User: The target is a bacterial cytosolic protein, and its site is a mostly helical surface rich in glutamates. The binder is a nanobody.

Target sequence: MAAKFKETFEEMVSKYEKEFDAFQELHDKYESDPKRWQAEFNLEGGKIMEIVRVYENKLCGHMENTQNATYSAGLAEKFRNEIKRYLPKLDMIGVTVG

Starting nanobody: QVQLVESGGGLVQPGGSLRLSCAASGSISTPAFMGWYRQAPGEQRESVASMLKRGYIYYADSVKGRFTISRDNAKNTVALQMNSLKPEDTAVYYCHAYIKEGSSVEQYWGQGTQVTVSS

The two are predicted to dock like this:
């Protein structure tokens, strides 16, 4: 059996392929010119993060007992790291430019 | 009916090479993800390499620099070039794909091909 976080990542990106493809194009623009693209990146990134949270909850939600709490935190971290391998600026969604 | 058909496994000496190939037959859409997993006896199945149609490629740390994944999207095939093979690469290798069908996505697995690295 493959690691659950990896399967969850692959399923998410496969199901929402159009949304992730579009955001990847914007992500590339953001990487080259963050100041110009930050507002659009935040807006469209918010939609991506809604999808991400649904799948993160799916990955972690059915492991809601004390024995699984630390395991679920580790899965969520690995899931987020896999997304960052694909979208390195994920953590810059919602950053306010001054 | 989508089926994944692997080929290219076998027995090689340490330091040797093998090329695995997999074709997704019966699909009219290009798979979103295609990749390779492996499972050694007594171990959990692990992702070896995977890729989207474009733009994303993953390799397990243990195979980086030695294995190369590639796809032919027009033929719905994926290949794994495995160089500098080590005994710890011994496993059954499974082709894996996600194929979107309408609003749902389905997983497909091959039957597996044995790779054995032994002196």
């Amino acid at each position: 059996m493959a690691a659950k976080f990896k399967e969850t990542f692959e399923e998410m990106v496969s199901k929402y392929e159009k949304e992730f493809d579009a955001f990847q194009e914007l992500h590339d623009k953001y990487e080259s010119d963050p100041k110009r693209w930050q507002a659009e990146f935040n807006l469209e990134g918010g939609k991506i993060m809604e999808i991400v949270r649904v799948y993160e909850n799916k990955l972690c939600g059915h492991m809601e007992n004390t024995q699984n709490a630390t395991y679920s935190a580790g899965l969520a971290e690995k899931f987020r790291n896999e997304i960052k391998r694909y979208l390195p600026k994920l953590d810059m969604i919602g950053v306010t430019v001054g | 009916q989508v089926q994944l058909v692997e080929s290219g496994g076998g027995l090689v000496q340490p330091g040797g090479s093998l090329r695995l190939s997999c074709a997704a037959s019966g699909s009219i859409s290009t798979p979103a993800f295609m990749g390779w997993y492996r499972q050694a006896p007594g171990e959990q199945r692990e992702s070896v390499a995977s890729m989207l149609k474009r733009g994303y490629i993953y390799y397990a740390d243990s195979v980086k620099g030695r294995f190369t994944i590639s796809r032919d999207n027009a033929k719905n095939t994926v290949a794994l070039q495995m160089n500098s093979l080590k005994p710890e690469d011994t496993a059954v290798y499974y082709c894996h794909a996600y194929i979107k069908e309408g609003s749902s996505v389905e997983q497909y697995w091959g039957q597996g091909t044995q790779v054995t690295v032994s002196s």

How do they meet?

Model: All structures and binding effects here are computed, not measured. Residues are numbered sequentially along each chain, not by an antibody scheme.

In the binder's CDR1, Phe33 rests on target Phe9, Glu10 and Val13. In CDR2, Leu52 and Tyr56 touch target Tyr86, while Lys53 pairs with target Glu17. In CDR3, Tyr98 lies across target Glu10, Glu11 and Ser14. This design is the first baseline, and any variant that improves on the baseline replaces it.

User: What does L52N+Y98G do to the nanobody?

Model: It is predicted to weaken binding greatly. Glycine removes the Tyr98 ring and its hydrogen bond to the target Glu7 backbone, while polar asparagine replaces a leucine touching target Val13 and Tyr86. Lost packing is a plausible cause, but no reliable pose emerges.

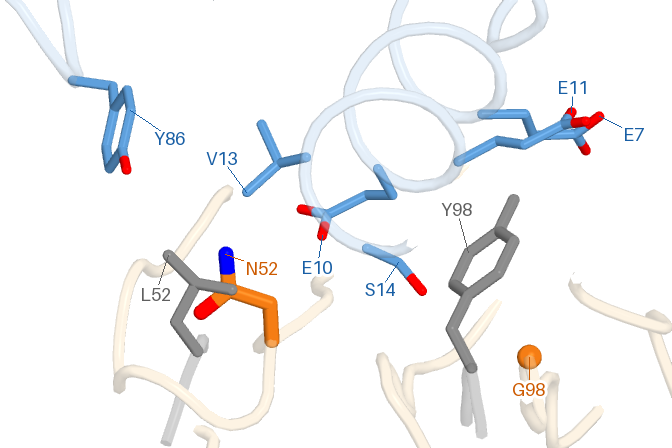
L52N+Y98G near target Glu10, Val13 and Tyr86, with old side chains gray, new ones orange and target residues blue. Each close-up shows one of several predicted models, with close polar atoms joined by dashes; a bond that most other predictions lack is treated as absent in the text.

User: And S50L+Y98K?

Model: This pair is predicted to impair binding severely. Leucine cannot reproduce the hydrogen bond from Ser50 to target Glu10. Lysine might seem suited to the nearby glutamates, but it lacks tyrosine's broad ring. The new contacts are too uncertain to describe.

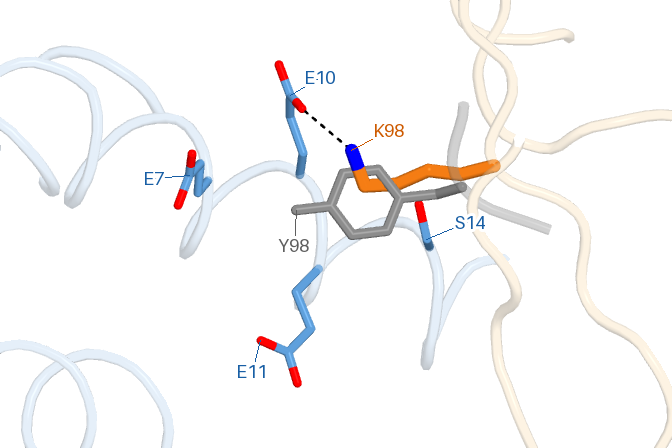
Y98K beside target Glu7, Glu10, Glu11 and Ser14.

User: What about S50D+L52K?

Model: Predicted binding is about unchanged, so the baseline stays. Lys52 keeps leucine's contacts and adds a salt bridge to target Asp21. Asp50 pairs with target Lys6, but trades the hydrogen bond to target Glu10 for an encounter between like charges. Gains and costs may cancel.

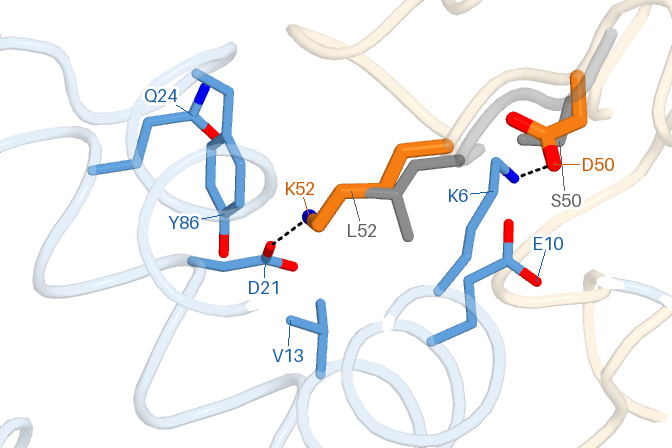
S50D+L52K with target Lys6, Glu10, Val13, Asp21 and Tyr86.

User: How does L52I+Y58L fare?

Model: It is predicted to weaken binding. Isoleucine changes the branching against target Val13 and Tyr86, and Leu58 removes a CDR2 ring that leans on target Lys6. Without a dependable pose, contacts cannot show which matters.

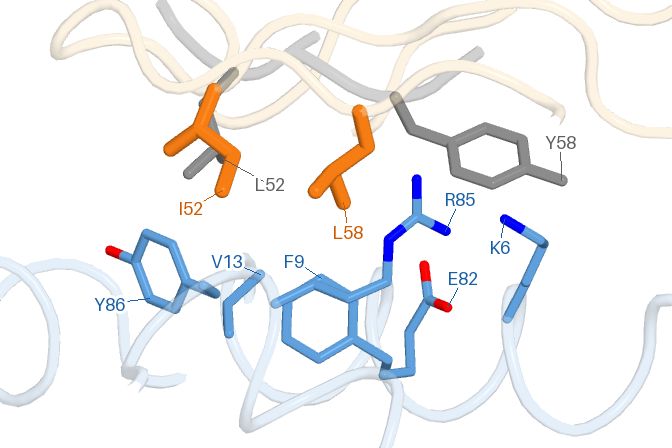
L52I+Y58L near target Lys6, Phe9, Val13 and Tyr86.

User: Y58K+Y98Q?

Model: The variant is predicted to weaken binding sharply. Flexible polar chains replace the rings on target Lys6 and around target Glu10. That probably costs packing, although the binder cannot be placed with confidence.

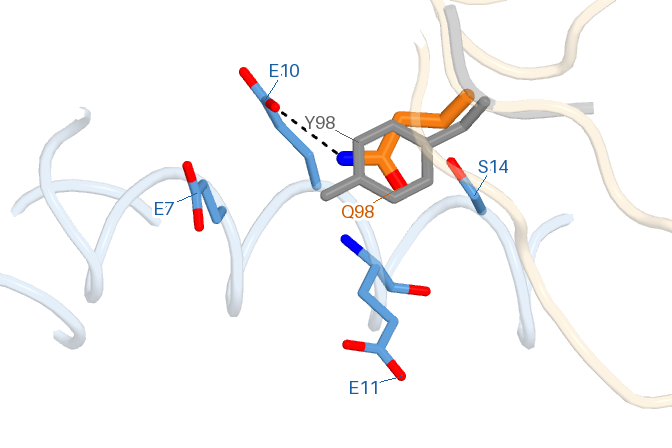
Y98Q with target Glu7, Glu10, Glu11 and Ser14.

User: What happens with A32S+R54H?

Model: It is predicted to strengthen binding and becomes the baseline. In CDR1, Ser32 keeps alanine's contact with target Ser14, and its hydroxyl adds a hydrogen bond there. Binder position 54 has no stable contact before or after. Elsewhere, binder Arg45 gains a salt bridge to target Glu7. Serine offers the more visible explanation, but neither mutation is tested alone.

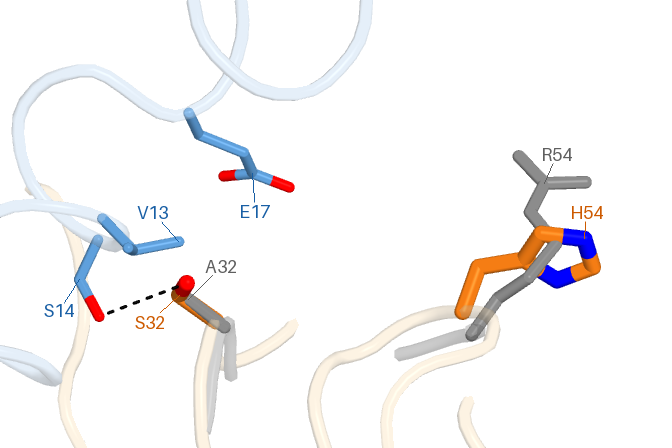
A32S+R54H with target Val13, Ser14 and Glu17.

User: And H54R+Y58L on top of that?

Model: This is predicted to improve binding further. The restored Arg54 now forms a salt bridge with target Asp21. Binder position 58 leaves target Lys6 and Arg85 for target Phe9, Glu10 and Glu82, where the phenylalanine offers leucine a hydrophobic partner. Either mutation may contribute, and the baseline now carries A32S+Y58L.

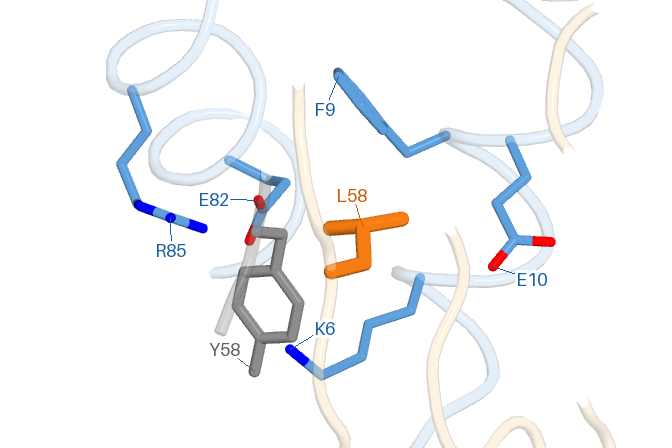
Y58L among target Lys6, Phe9, Glu10, Glu82 and Arg85.

User: What does S32L+K53Q do?

Model: It is predicted to impair binding greatly. Leu32 gives up the hydrogen bond to target Ser14 and sits against target Glu17, while neutral Gln53 loses the salt bridge to that glutamate. Binder Phe33 also leaves target Phe9 and Val13, suggesting that the disturbance spreads.

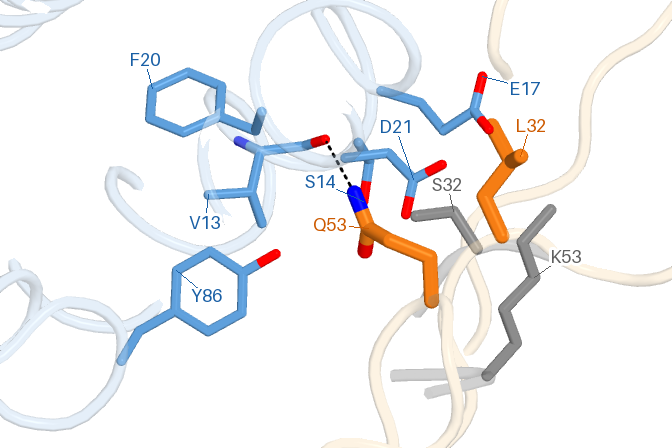
S32L+K53Q near target Ser14, Glu17 and Asp21.

User: How about F33Y+I57L?

Model: Together they are predicted to weaken binding. Tyr33 hydrogen-bonds to target Glu10 but loses target Phe9 and Val13 as the pose shifts, so a hydroxyl may suit this hydrophobic patch poorly. Binder position 57 loses only a glancing contact with target Arg85.

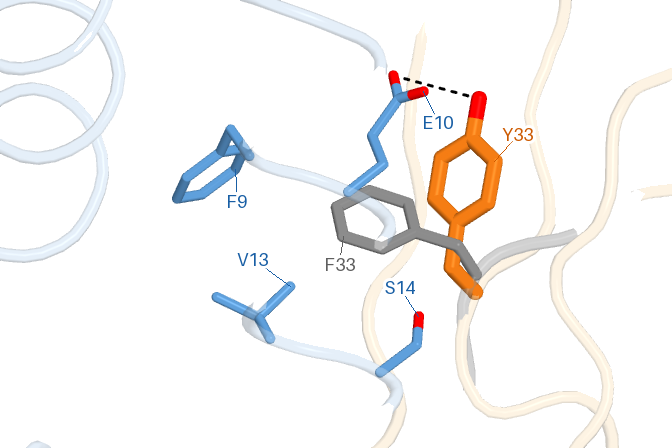
F33Y beside target Phe9, Glu10 and Val13.

User: F33H+Y98I?

Model: This variant is predicted to weaken binding substantially. The smaller, more polar His33 keeps target Glu10 but also loses the hydrophobic patch. Ile98 retains target Glu10 and Ser14 without reaching target Glu11. Both losses could matter.

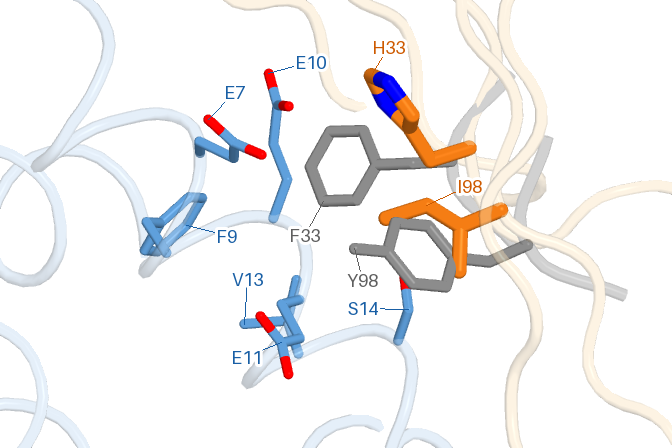
F33H+Y98I with target Phe9, Glu10, Glu11, Val13 and Ser14.

User: What comes of S32H+Y98G?

Model: It is predicted to impair binding severely. A bulky ring replaces the serine bonded to target Ser14, and glycine leaves no side chain to cover target Glu10 and Glu11. There is no trustworthy pose to show how the interface responds.

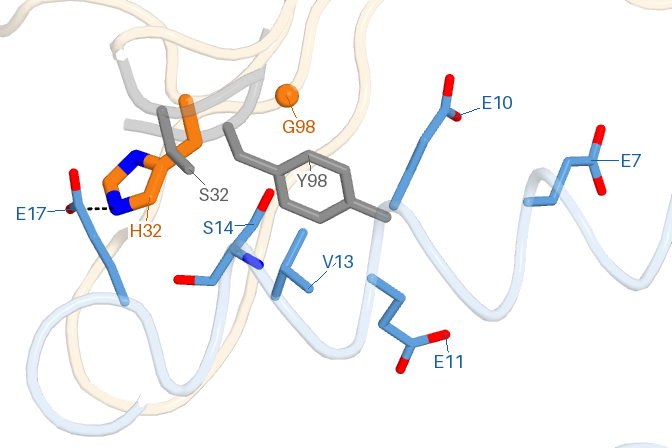
S32H+Y98G near target Glu10, Glu11, Ser14 and Glu17.

User: And Y98V+Q107W?

Model: The pair is predicted to strengthen binding, and both mutations join the baseline. Val98 touches only target Glu10. Gln107 has no lasting contact, whereas Trp107 hydrogen-bonds to target Glu10 and lies against target Glu11, so its large ring may take over part of tyrosine's role in CDR3.

The pose also shifts. Binder Ser32 switches its hydrogen bond to target Glu17, binder Arg54 pairs with target Glu25, and binder Ser50 releases target Glu10.

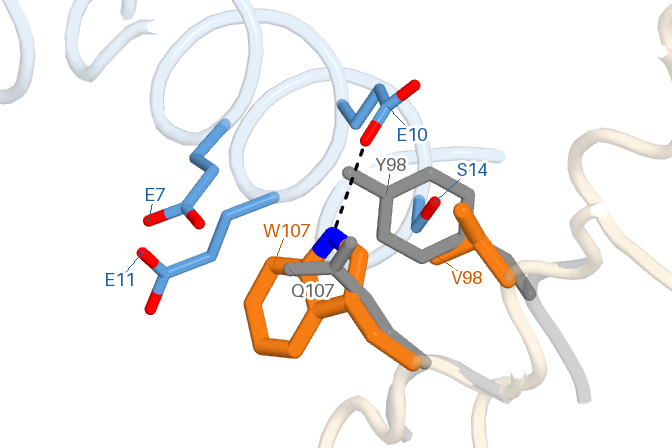
Y98V+Q107W near target Glu10, Glu11 and Ser14, with the old binder laid onto the new pose.

User: What about Y56F+V105A?

Model: It is predicted to impair binding. Tyr56 hydrogen-bonds to the backbone of target Arg85 and Tyr86. Phenylalanine stays against these residues but lacks the hydroxyl and loses the bonds. Ala105 keeps valine's contacts with target Glu11, Ser14 and Lys15, making the missing hydroxyl the likelier cause.

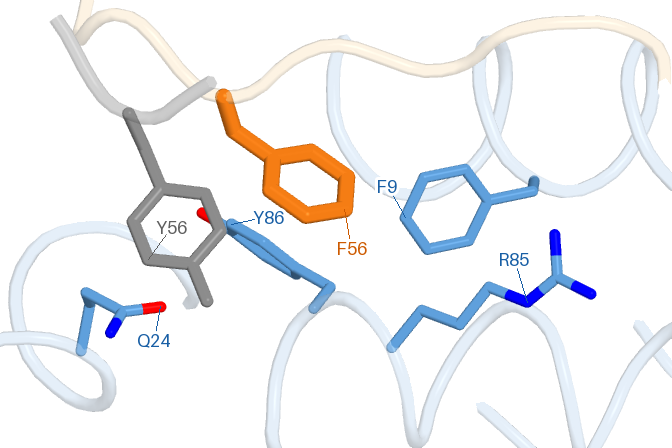
Y56F with target Phe9, Gln24, Arg85 and Tyr86.

User: S104D+V105A?

Model: This is predicted to leave binding much the same, and neither mutation is kept. Binder position 104 goes from no stable contact to grazing target Lys15. Ala105 still touches target Ser14 and Lys15, though not target Glu11. This part of CDR3 appears tolerant.

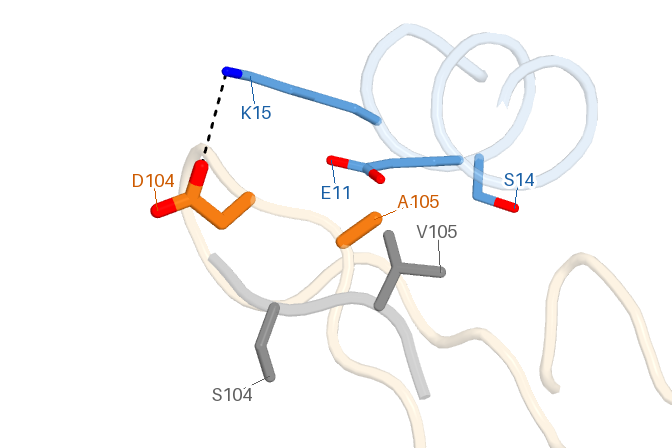
S104D+V105A beside target Glu11, Ser14 and Lys15.

User: How does L52Y+S103G fare?

Model: It is predicted to weaken binding greatly. Tyr52 exchanges leucine's contact with target Tyr86 for one with target Val13 and a hydrogen bond to target Asp21. Binder Tyr56 loses its bond to the target Tyr86 backbone, perhaps disturbed by the added bulk. Binder position 103 only brushes target Lys15 either way.

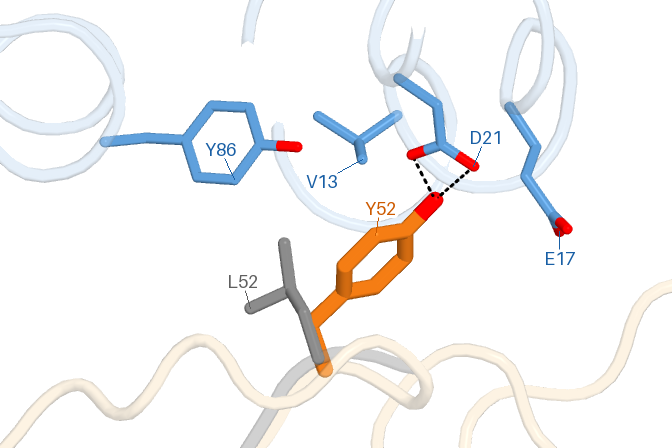
L52Y near target Val13, Glu17, Asp21 and Tyr86.

User: And L52Y+S104D?

Model: This too is predicted to weaken binding greatly. Tyr52 keeps target Tyr86 here while adding target Val13 and Asp21, and position 104 stays clear of the target. Binder Tyr37 and Trp109 lose target Lys6 and Ala2, respectively. The shared tyrosine is the likely culprit, although its own contacts do not explain the drop.

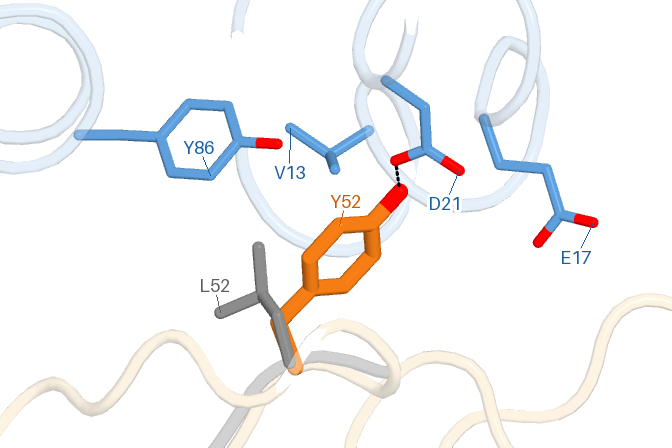
L52Y with target Val13, Asp21 and Tyr86.

User: What does Y56D+V98N do?

Model: It is predicted to impair binding sharply. The short Asp56 hydrogen-bonds to target Gln24, but forfeits the ring's packing and the backbone bonds to target Arg85 and Tyr86. Asn98 replaces packing against target Glu10 with a hydrogen bond, while binder Trp107 loses its own bond there. The new polar contacts apparently cannot repay these losses.

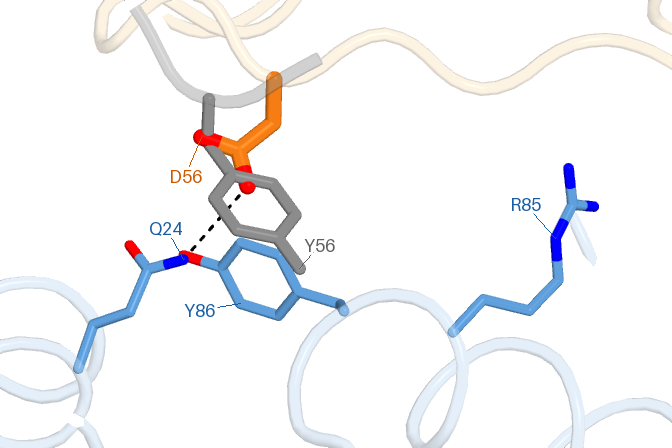
Y56D beside target Gln24, Arg85 and Tyr86.

User: S32G+L58S?

Model: These mutations are predicted to weaken binding substantially. Gly32 loses the hydrogen bond to target Glu17 and scarcely reaches target Ser14. Ser58 bonds to target Arg85 and keeps target Tyr86, but loses target Phe9. Binder Phe33 also leaves its patch, so the hydrophobic center seems to loosen.

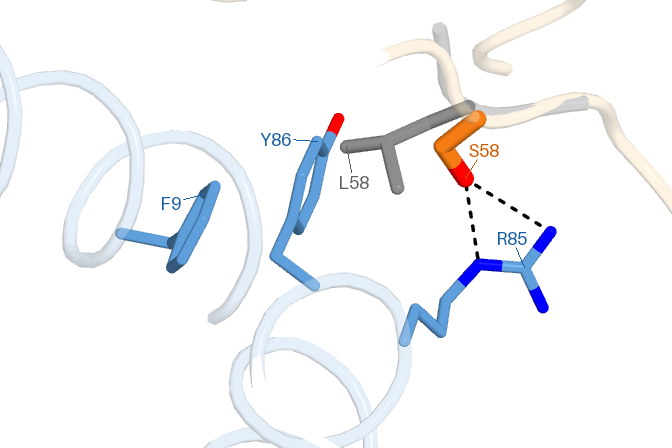
L58S with target Phe9, Arg85 and Tyr86.

User: Which design is best overall?

Model: The one carrying A32S+Y58L+Y98V+Q107W. It is predicted to improve binding greatly over the start, with moderate confidence in the modelled interface.

Final nanobody: QVQLVESGGGLVQPGGSLRLSCAASGSISTPSFMGWYRQAPGEQRESVASMLKRGYILYADSVKGRFTISRDNAKNTVALQMNSLKPEDTAVYYCHAVIKEGSSVEWYWGQGTQVTVSS

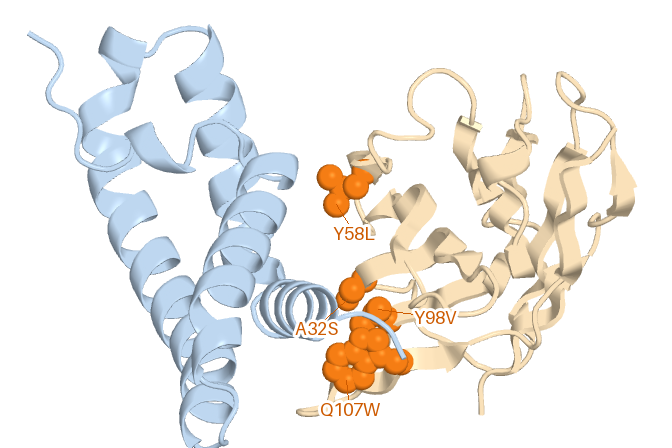
The whole final complex, with the target pale blue, the binder pale orange and side chains that differ from the start as orange spheres.

User: What does this target want from a binder?

Model: The predictions favor a hydrophobic center, with binder Phe33, Leu52 and Leu58 covering target Phe9, Val13 and Tyr86. Beside it, binder Tyr56 supplies both a ring and a hydroxyl for the target backbone. The acidic helix favors hydrogen-bond donors and positive charges: a small Ser32 and Lys53 at target Glu17, and Arg54 near target Asp21 and Glu25. Target Glu10 and Glu11 seem to want a large CDR3 aromatic, with Trp107 plus Val98 preferred to Tyr98.

The predictions disfavor variants that remove that aromatic without replacement, put a more polar ring at binder position 33 or tyrosine at 52, place bulk or glycine at 32, neutralize 53, or use short polar residues at 56 or 58. Since the mutations come in pairs, these preferences are inferences, but a new hydrogen bond repeatedly fails to make up for lost packing in the predicted complexes.